The starting design is a 63-residue helical minibinder set against a GNAT family acetyltransferase from Oscillospiraceae.

Target: MLWKKENKLKIRTAGVQDLETVSRIHALSWKTAYRGILPDDFLDQLSYRRWVAPLKDMMEQGLEIRVIEEEEKPFGCITFSAARDQAFAGWGEIVSFHLLLEARGKGYGRLLIQDAMRQLKEKGYSKIYLWVLEKNERARRFYEKNGFTWNGDRLEGEEGGRKVTDLRYVLSFPKTNLS

Starting design: MSELERKIEEVEETPLYRRIRRYFPTEEEREEARRFMRRLIEEYGYTDPEAIAQLLLYFLFNV

Folding the sequences together gives this model.
């Protein structure tokens, strides 16, 4: 018999006390989503605490963190701020976006990114961007389905001794006709 | 010292870089960061040391 049980799904703002949880989500997501893109030994050695310090530092600079939870169990996070690239001054930026593997196929990614876009729009940004690995085709398709497009910018770097390329994906919010 | 090396040292002397350098604890990671800085300066034309230091954080967070 199906009894009404509150499968409480919520998106909430993370604080400093959540940073070990948020960092663990980053690490677990990297170890799964970047398999085949980044070196296995690099991914296998990632500490669950790798992002605690940099997230704290960025929160002091205005980074916001949203977490999606089901029955108080976290399944994903998204972080966003004013654009870090000075060439994009006045833009917003999605800095990171990660889901646990068991959260895939539940629509949580769409809910979480749309929540972040809503937050950024309410802060007054008309344009936002993110960086996505060129070889992460699943993520690129996801962002395209959510209204992002590649603007042609590339940023070449290295992760774990492997050369990688990031692509800048952009989105413009609809302009309100106010004068 | 080359002009490129002087620009890299200027980045490494910024307050922001001094704060974030602990995220590159191995010599290998620091060399990766320096190679990235060279690319930003030579290929992308960045000149502001603070902006270059901020861009080092992109690869920590990849979306």

The binder's second helix lies against target A53, P54 and D57, and its third follows the target strand from R154 to E158. The fourth presents Y58 and F59 to target L155 and ends in a short tail, where F61 meets target W51, L55 and M58, and V63 reaches target W131 and Y143. All structures and binding outcomes here are computational estimates, and none has been measured.

Q: What does F36N do in the third helix?

A: It makes a better predicted binder and is carried forward. The phenylalanine lay against target L155, E156 and G157, whereas asparagine hydrogen-bonds to the backbone of target E158. A small polar side chain may suit this stretch of accessible backbone better than a ring.

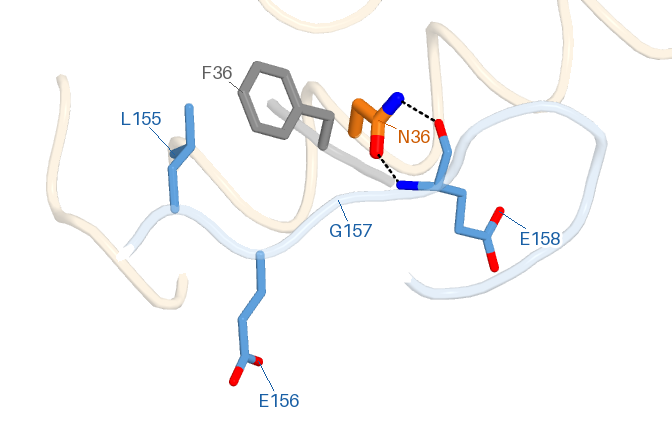
F36N beside target L155 to E158, with the old side chain gray, the new one orange and target residues blue. Only one of the repeated predictions is pictured each time, with dashes for its possible hydrogen bonds; the text counts only contacts that most of the models share.

Q: How does L60M compare?

A: Predicted binding is about the same, so leucine stays. Methionine gives up packing against target P54 but retains the hydrogen bond to target W51, which comes from the binder's backbone and needs no particular side chain.

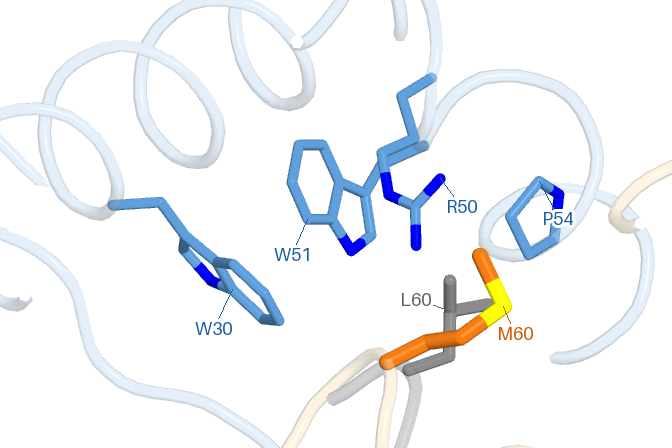
L60M with target W30, R50, W51 and P54.

Q: What comes of E32A/Y58F/F59L?

A: This candidate is a far poorer predicted binder, with no reliable placement on the target. Binder E32 had hydrogen-bonded to the backbone of target G160 and G161, Y58 had bonded to target Y129, and F59 had covered target L155 to G157. Alanine and phenylalanine cannot make those side-chain bonds, but no single substitution can be blamed.

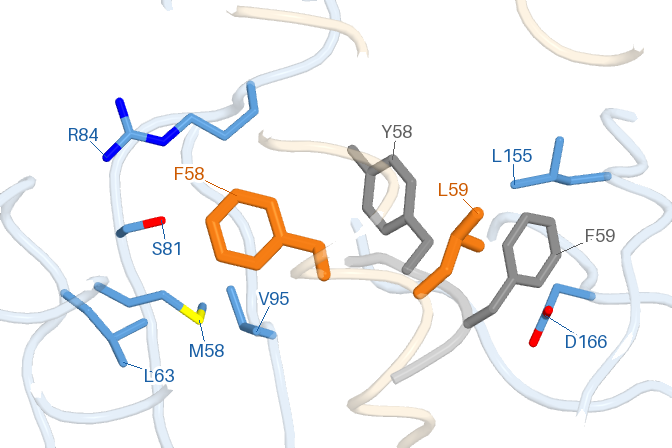
Y58F/F59L with target residues including R84, V95, L155 and D166.

Q: And Y23W/A51E/L57T?

A: The result is a far better predicted binder, which becomes the best design so far. Tryptophan keeps the tyrosine's contact with target P54 and hydrogen bond to target D57, while adding packing on target D57 and M58 and a backbone bond to target R50. Threonine hydrogen-bonds to target R84, which leucine only grazed. Binder E51 lands near target D85, a potentially repulsive pairing. The gain belongs to the three together.

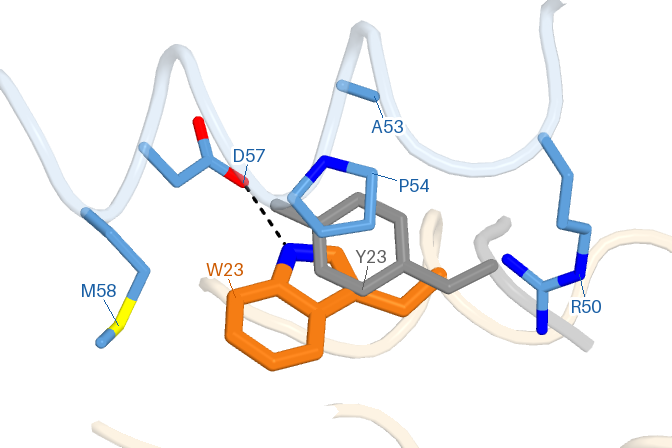
Y23W with target R50, A53, P54, D57 and M58.

Q: How does R35K/Q54F/F61A fare?

A: It is a far poorer predicted binder. Lysine loses the arginine's salt bridge to target E158, and F54 still rests on target R84 but without the glutamine's hydrogen bond. Alanine at 61 all but vacates the pocket formed by target W51, P54, L55, M58 and V95. Emptying a hydrophobic pocket is plausibly costly, though the other losses may contribute.

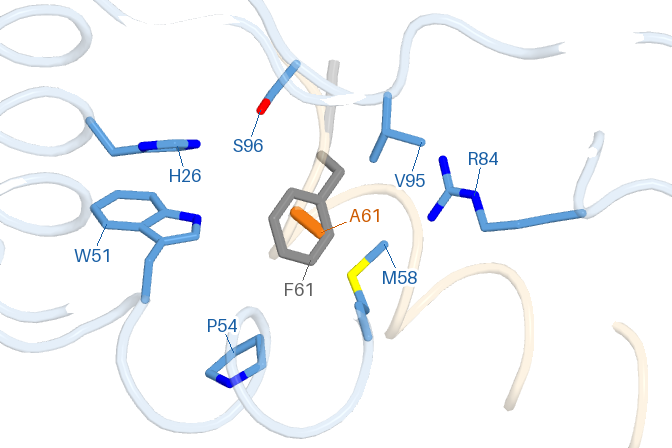
F61A with target residues including W51, P54, M58 and V95.

Q: What happens with F59L alone?

A: It is neither a better nor a poorer predicted binder and is not kept. The ring packed on target L155, E156, G157 and E159, while leucine only brushes the target. Those ring contacts seem dispensable, which points to E32A, Y58F or the combination as the source of the earlier collapse.

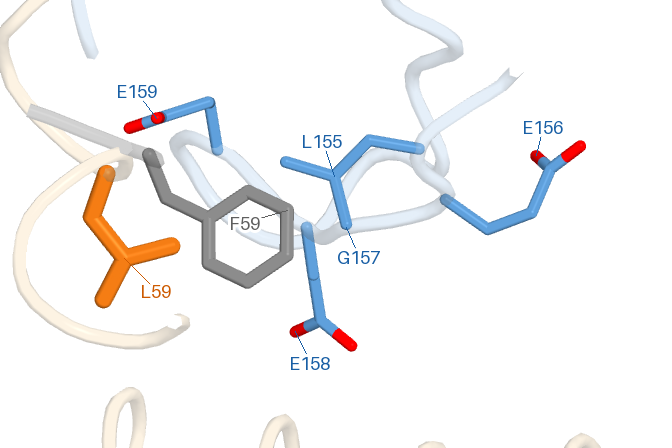
F59L beside target L155 to E159.

Q: What if W23Y restores the original tyrosine?

A: A poorer predicted binder results. Tyrosine still bonds to target D57 and packs on target A53 and P54, but the packing on target D57 and M58 and the backbone bond to target R50 disappear. This isolates tryptophan as a contributor to the earlier gain, probably through its broader ring system.

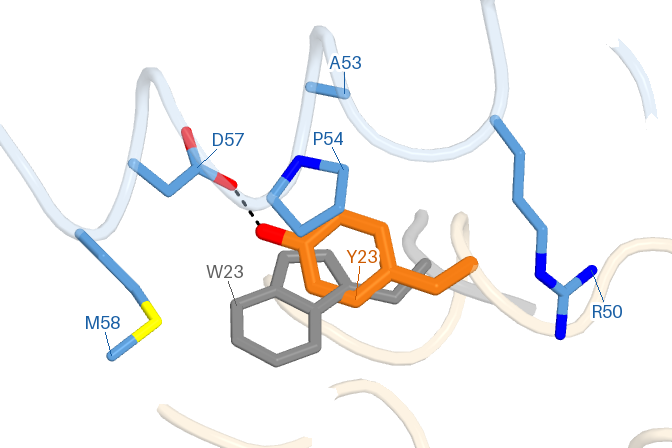
W23Y with target R50, A53, P54, D57 and M58.

Q: What about W23E?

A: Glutamate makes a far poorer predicted binder. Of the tryptophan's contacts, only that with target P54 survives. Placing a negative charge near target D57 probably compounds the loss of aromatic surface.

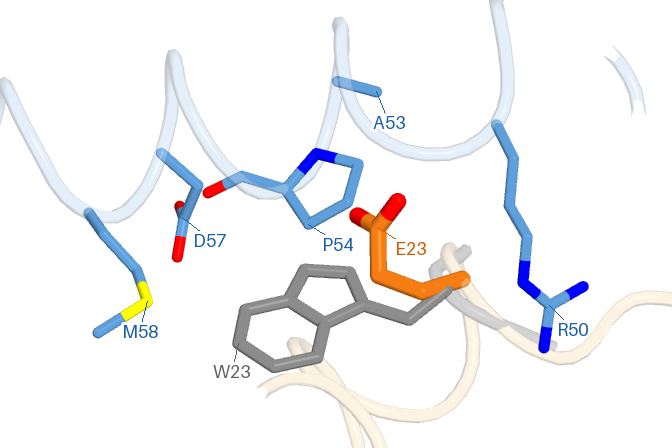
W23E with target R50, A53, P54, D57 and M58.

Q: What is the effect of F61Y in the tail?

A: The candidate is a poorer predicted binder. Tyrosine touches the same five pocket residues and adds hydrogen bonds to the backbone of target P54 and L55, while neighboring binder L60 loses its packing on target R50 and W51. The new bonds may not repay the cost of fitting a hydroxyl into a hydrophobic pocket.

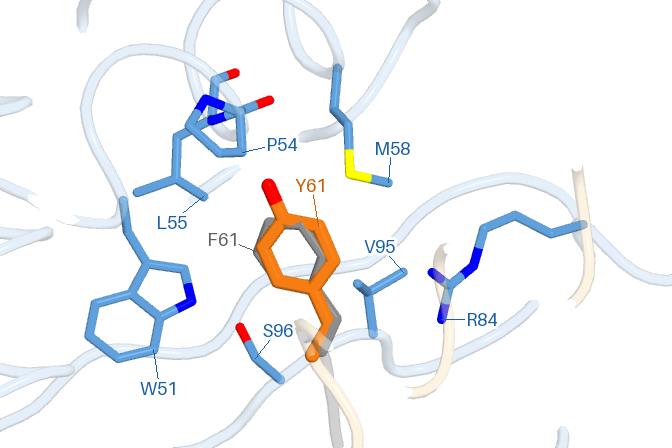
F61Y with target residues including W51, P54, L55, M58 and V95.

Q: Where does W23F/L60F leave the design?

A: It leaves a poorer predicted binder. F60 reproduces the leucine's contacts with target R50, W51 and P54. F23, however, loses the bonds to target R50 and D57 and does not reach target M58. That makes position 23 the likelier cause, although the pair was only tested together.

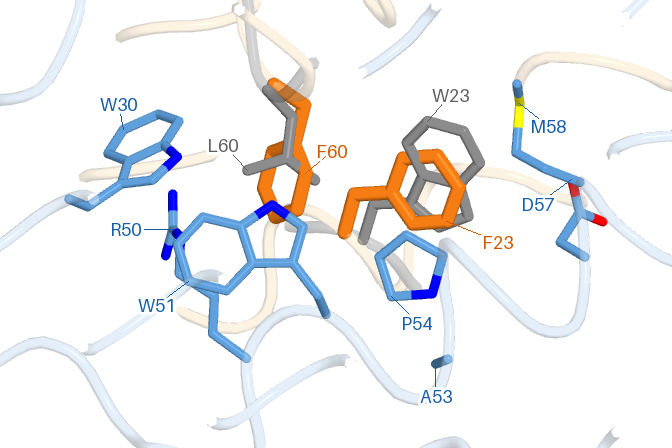
W23F/L60F with target residues including R50, W51, P54, D57 and M58.

Q: How does R19S/R39W/Q54E turn out?

A: This too is a poorer predicted binder. Position 19 has little target contact before or after. W39 keeps the packing on target E156, bonds to its backbone and replaces a like-charge encounter with target K163 by packing. E54 shifts its hydrogen bond from the backbone of target R84 to that of D85. These contacts do not clearly explain the decline.

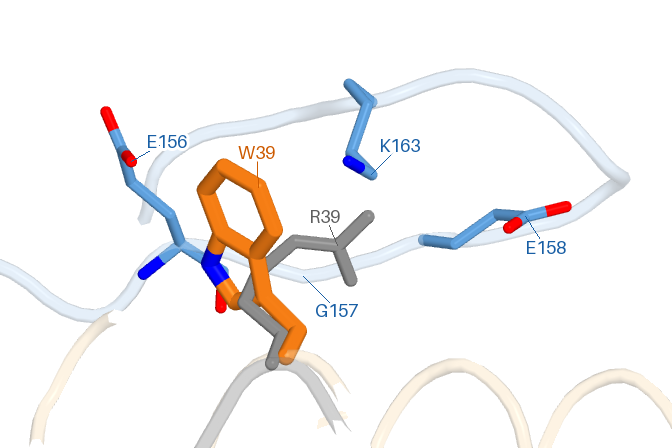
R39W with target E156, G157, E158 and K163.

Q: What does R19S/W23T yield?

A: It yields a poorer predicted binder. Serine gains a hydrogen bond to target D57, and threonine retains the backbone bond to target R50, but the tryptophan's coverage of target P54, D57 and M58 is gone. As with the other replacements at 23, lost packing is a reasonable explanation.

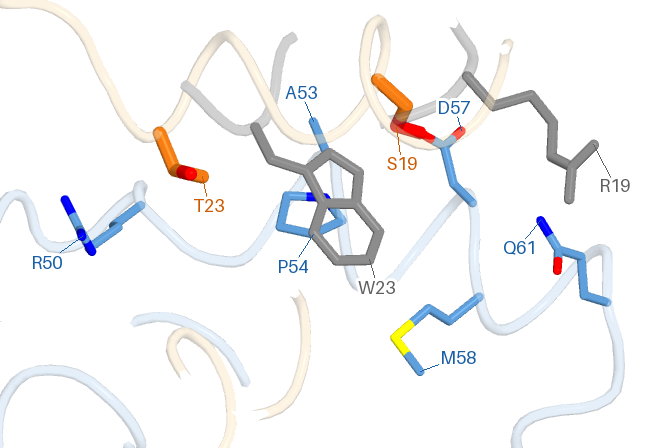
R19S/W23T with target R50, A53, P54, D57, M58 and Q61.

Q: What follows from E29A/N36A/N62P?

A: The candidate is a far poorer predicted binder, and its position on the target is uncertain. The substitutions remove the side chains that formed a salt bridge to target R50 (E29), bonded to the backbone of target E158 (N36), and bonded to target Y34 and E159 (N62). Proline also constrains the tail. Their separate effects cannot be told apart.

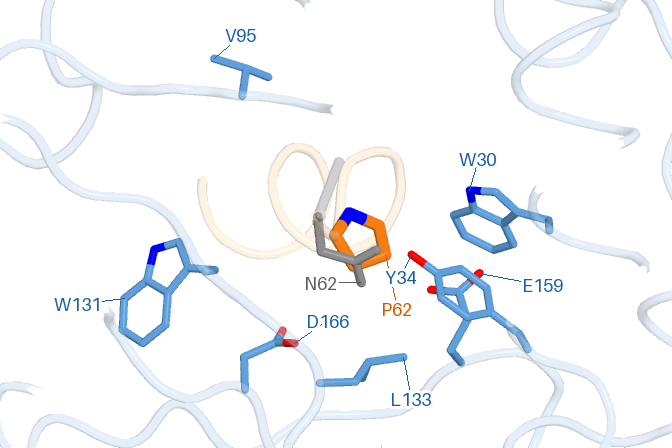
N62P with target residues including Y34, W131, L133 and E159.

Q: How does E29D compare in the third helix?

A: The prediction is essentially unchanged, and glutamate remains. Aspartate forms the same salt bridge with target R50, suggesting that either length of acidic side chain will serve.

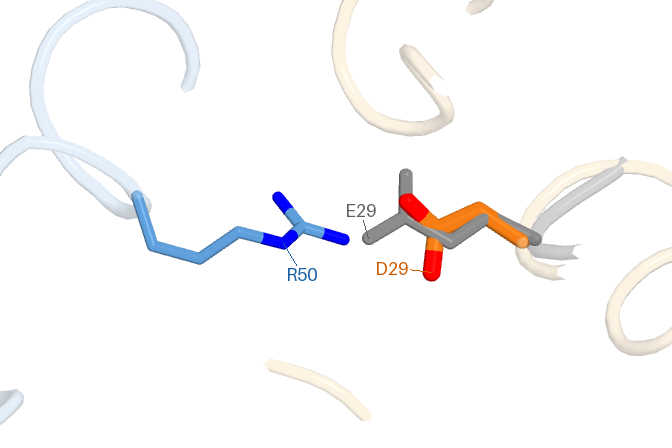
E29D with target R50.

Q: And N62H in the tail?

A: It is a comparable predicted binder and is not adopted. Histidine keeps the contacts with target L133 and E159, trades the hydrogen bond to target Y34 for one to D166, and packs on target W30 and Y34. The site appears to accept either polar residue.

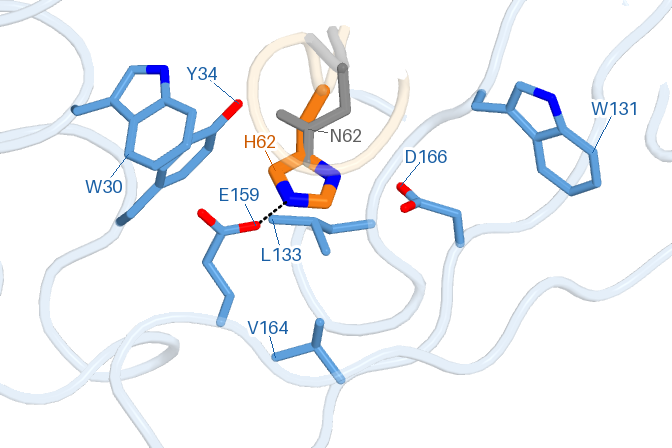
N62H with target residues including W30, Y34, L133, E159 and D166.

Q: What does reversing a charge with E32R do?

A: It produces a far poorer predicted binder. Although glutamate sat near the like charge of target E158, it packed on target E158 and E159 and bonded to the backbone of target G160 and G161. Arginine only skims this loop. Backbone amides can donate hydrogen bonds to a carboxylate, and that fit seems to matter more than the nearby charge.

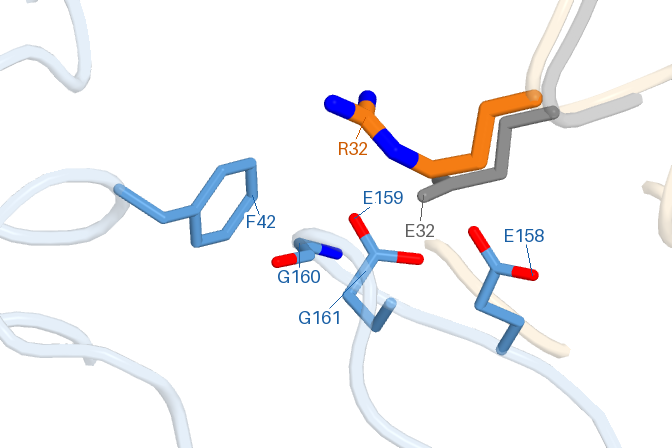
E32R with target F42 and E158 to G161.

Q: What is the outcome of L55Y/V63A?

A: The pair gives a better predicted binder and is kept. Leucine hardly reached target L155, whereas tyrosine packs on it and hydrogen-bonds to target D85. Alanine sheds several of the valine's contacts but keeps the backbone pairing with target W131 and bonds through its backbone to target Y143. Binder N62 also gains a backbone pairing with target V95, so a smaller terminal residue may let the tail settle differently. Neither substitution was tested alone.

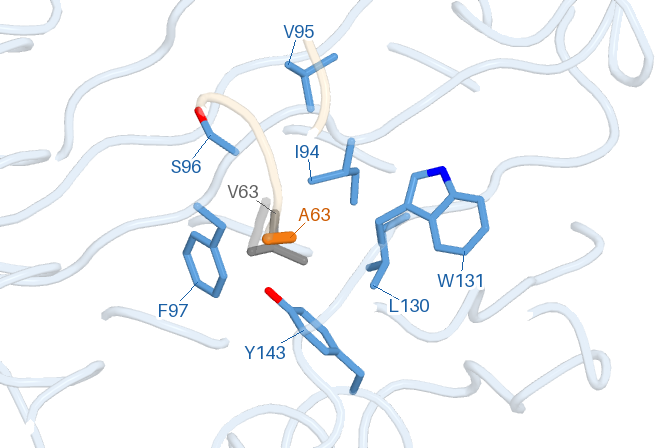
V63A with target I94 to F97, L130, W131 and Y143.

The best design overall carries Y23W/F36N/A51E/L55Y/L57T/V63A. It is a far better predicted binder than the start, with a confidently modelled interface.

Final design: MSELERKIEEVEETPLYRRIRRWFPTEEEREEARRNMRRLIEEYGYTDPEEIAQYLTYFLFNA

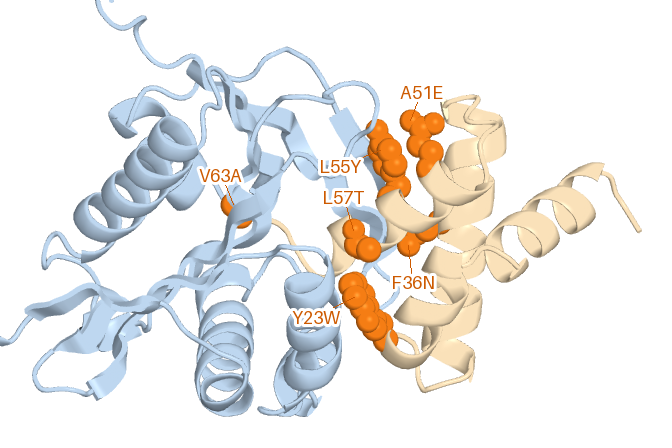
The final complex, with the target pale blue, the binder pale orange and side chains that differ from the start as orange spheres.

Q: What does this target want from a binder?

A: The predictions favor tryptophan at binder position 23, spanning target P54, D57 and M58, and phenylalanine at 61 in the hydrophobic pocket beside target W51. Along target E158 to G161, they favor glutamate at 32 and asparagine at 36, both bonding to backbone. Either acidic residue at 29 pairs with target R50.

With less certainty, since these positions changed only in groups, they favor R35 against target E158, hydroxyl-bearing Y55, T57 and Y58 around target R84, D85 and Y129, and a small residue at 63. Positions 59, 60 and 62 tolerate the single replacements tried. The predictions argue against smaller or acidic side chains at 23, an added hydroxyl at 61, and arginine at 32, even though the neighboring target surface is acidic.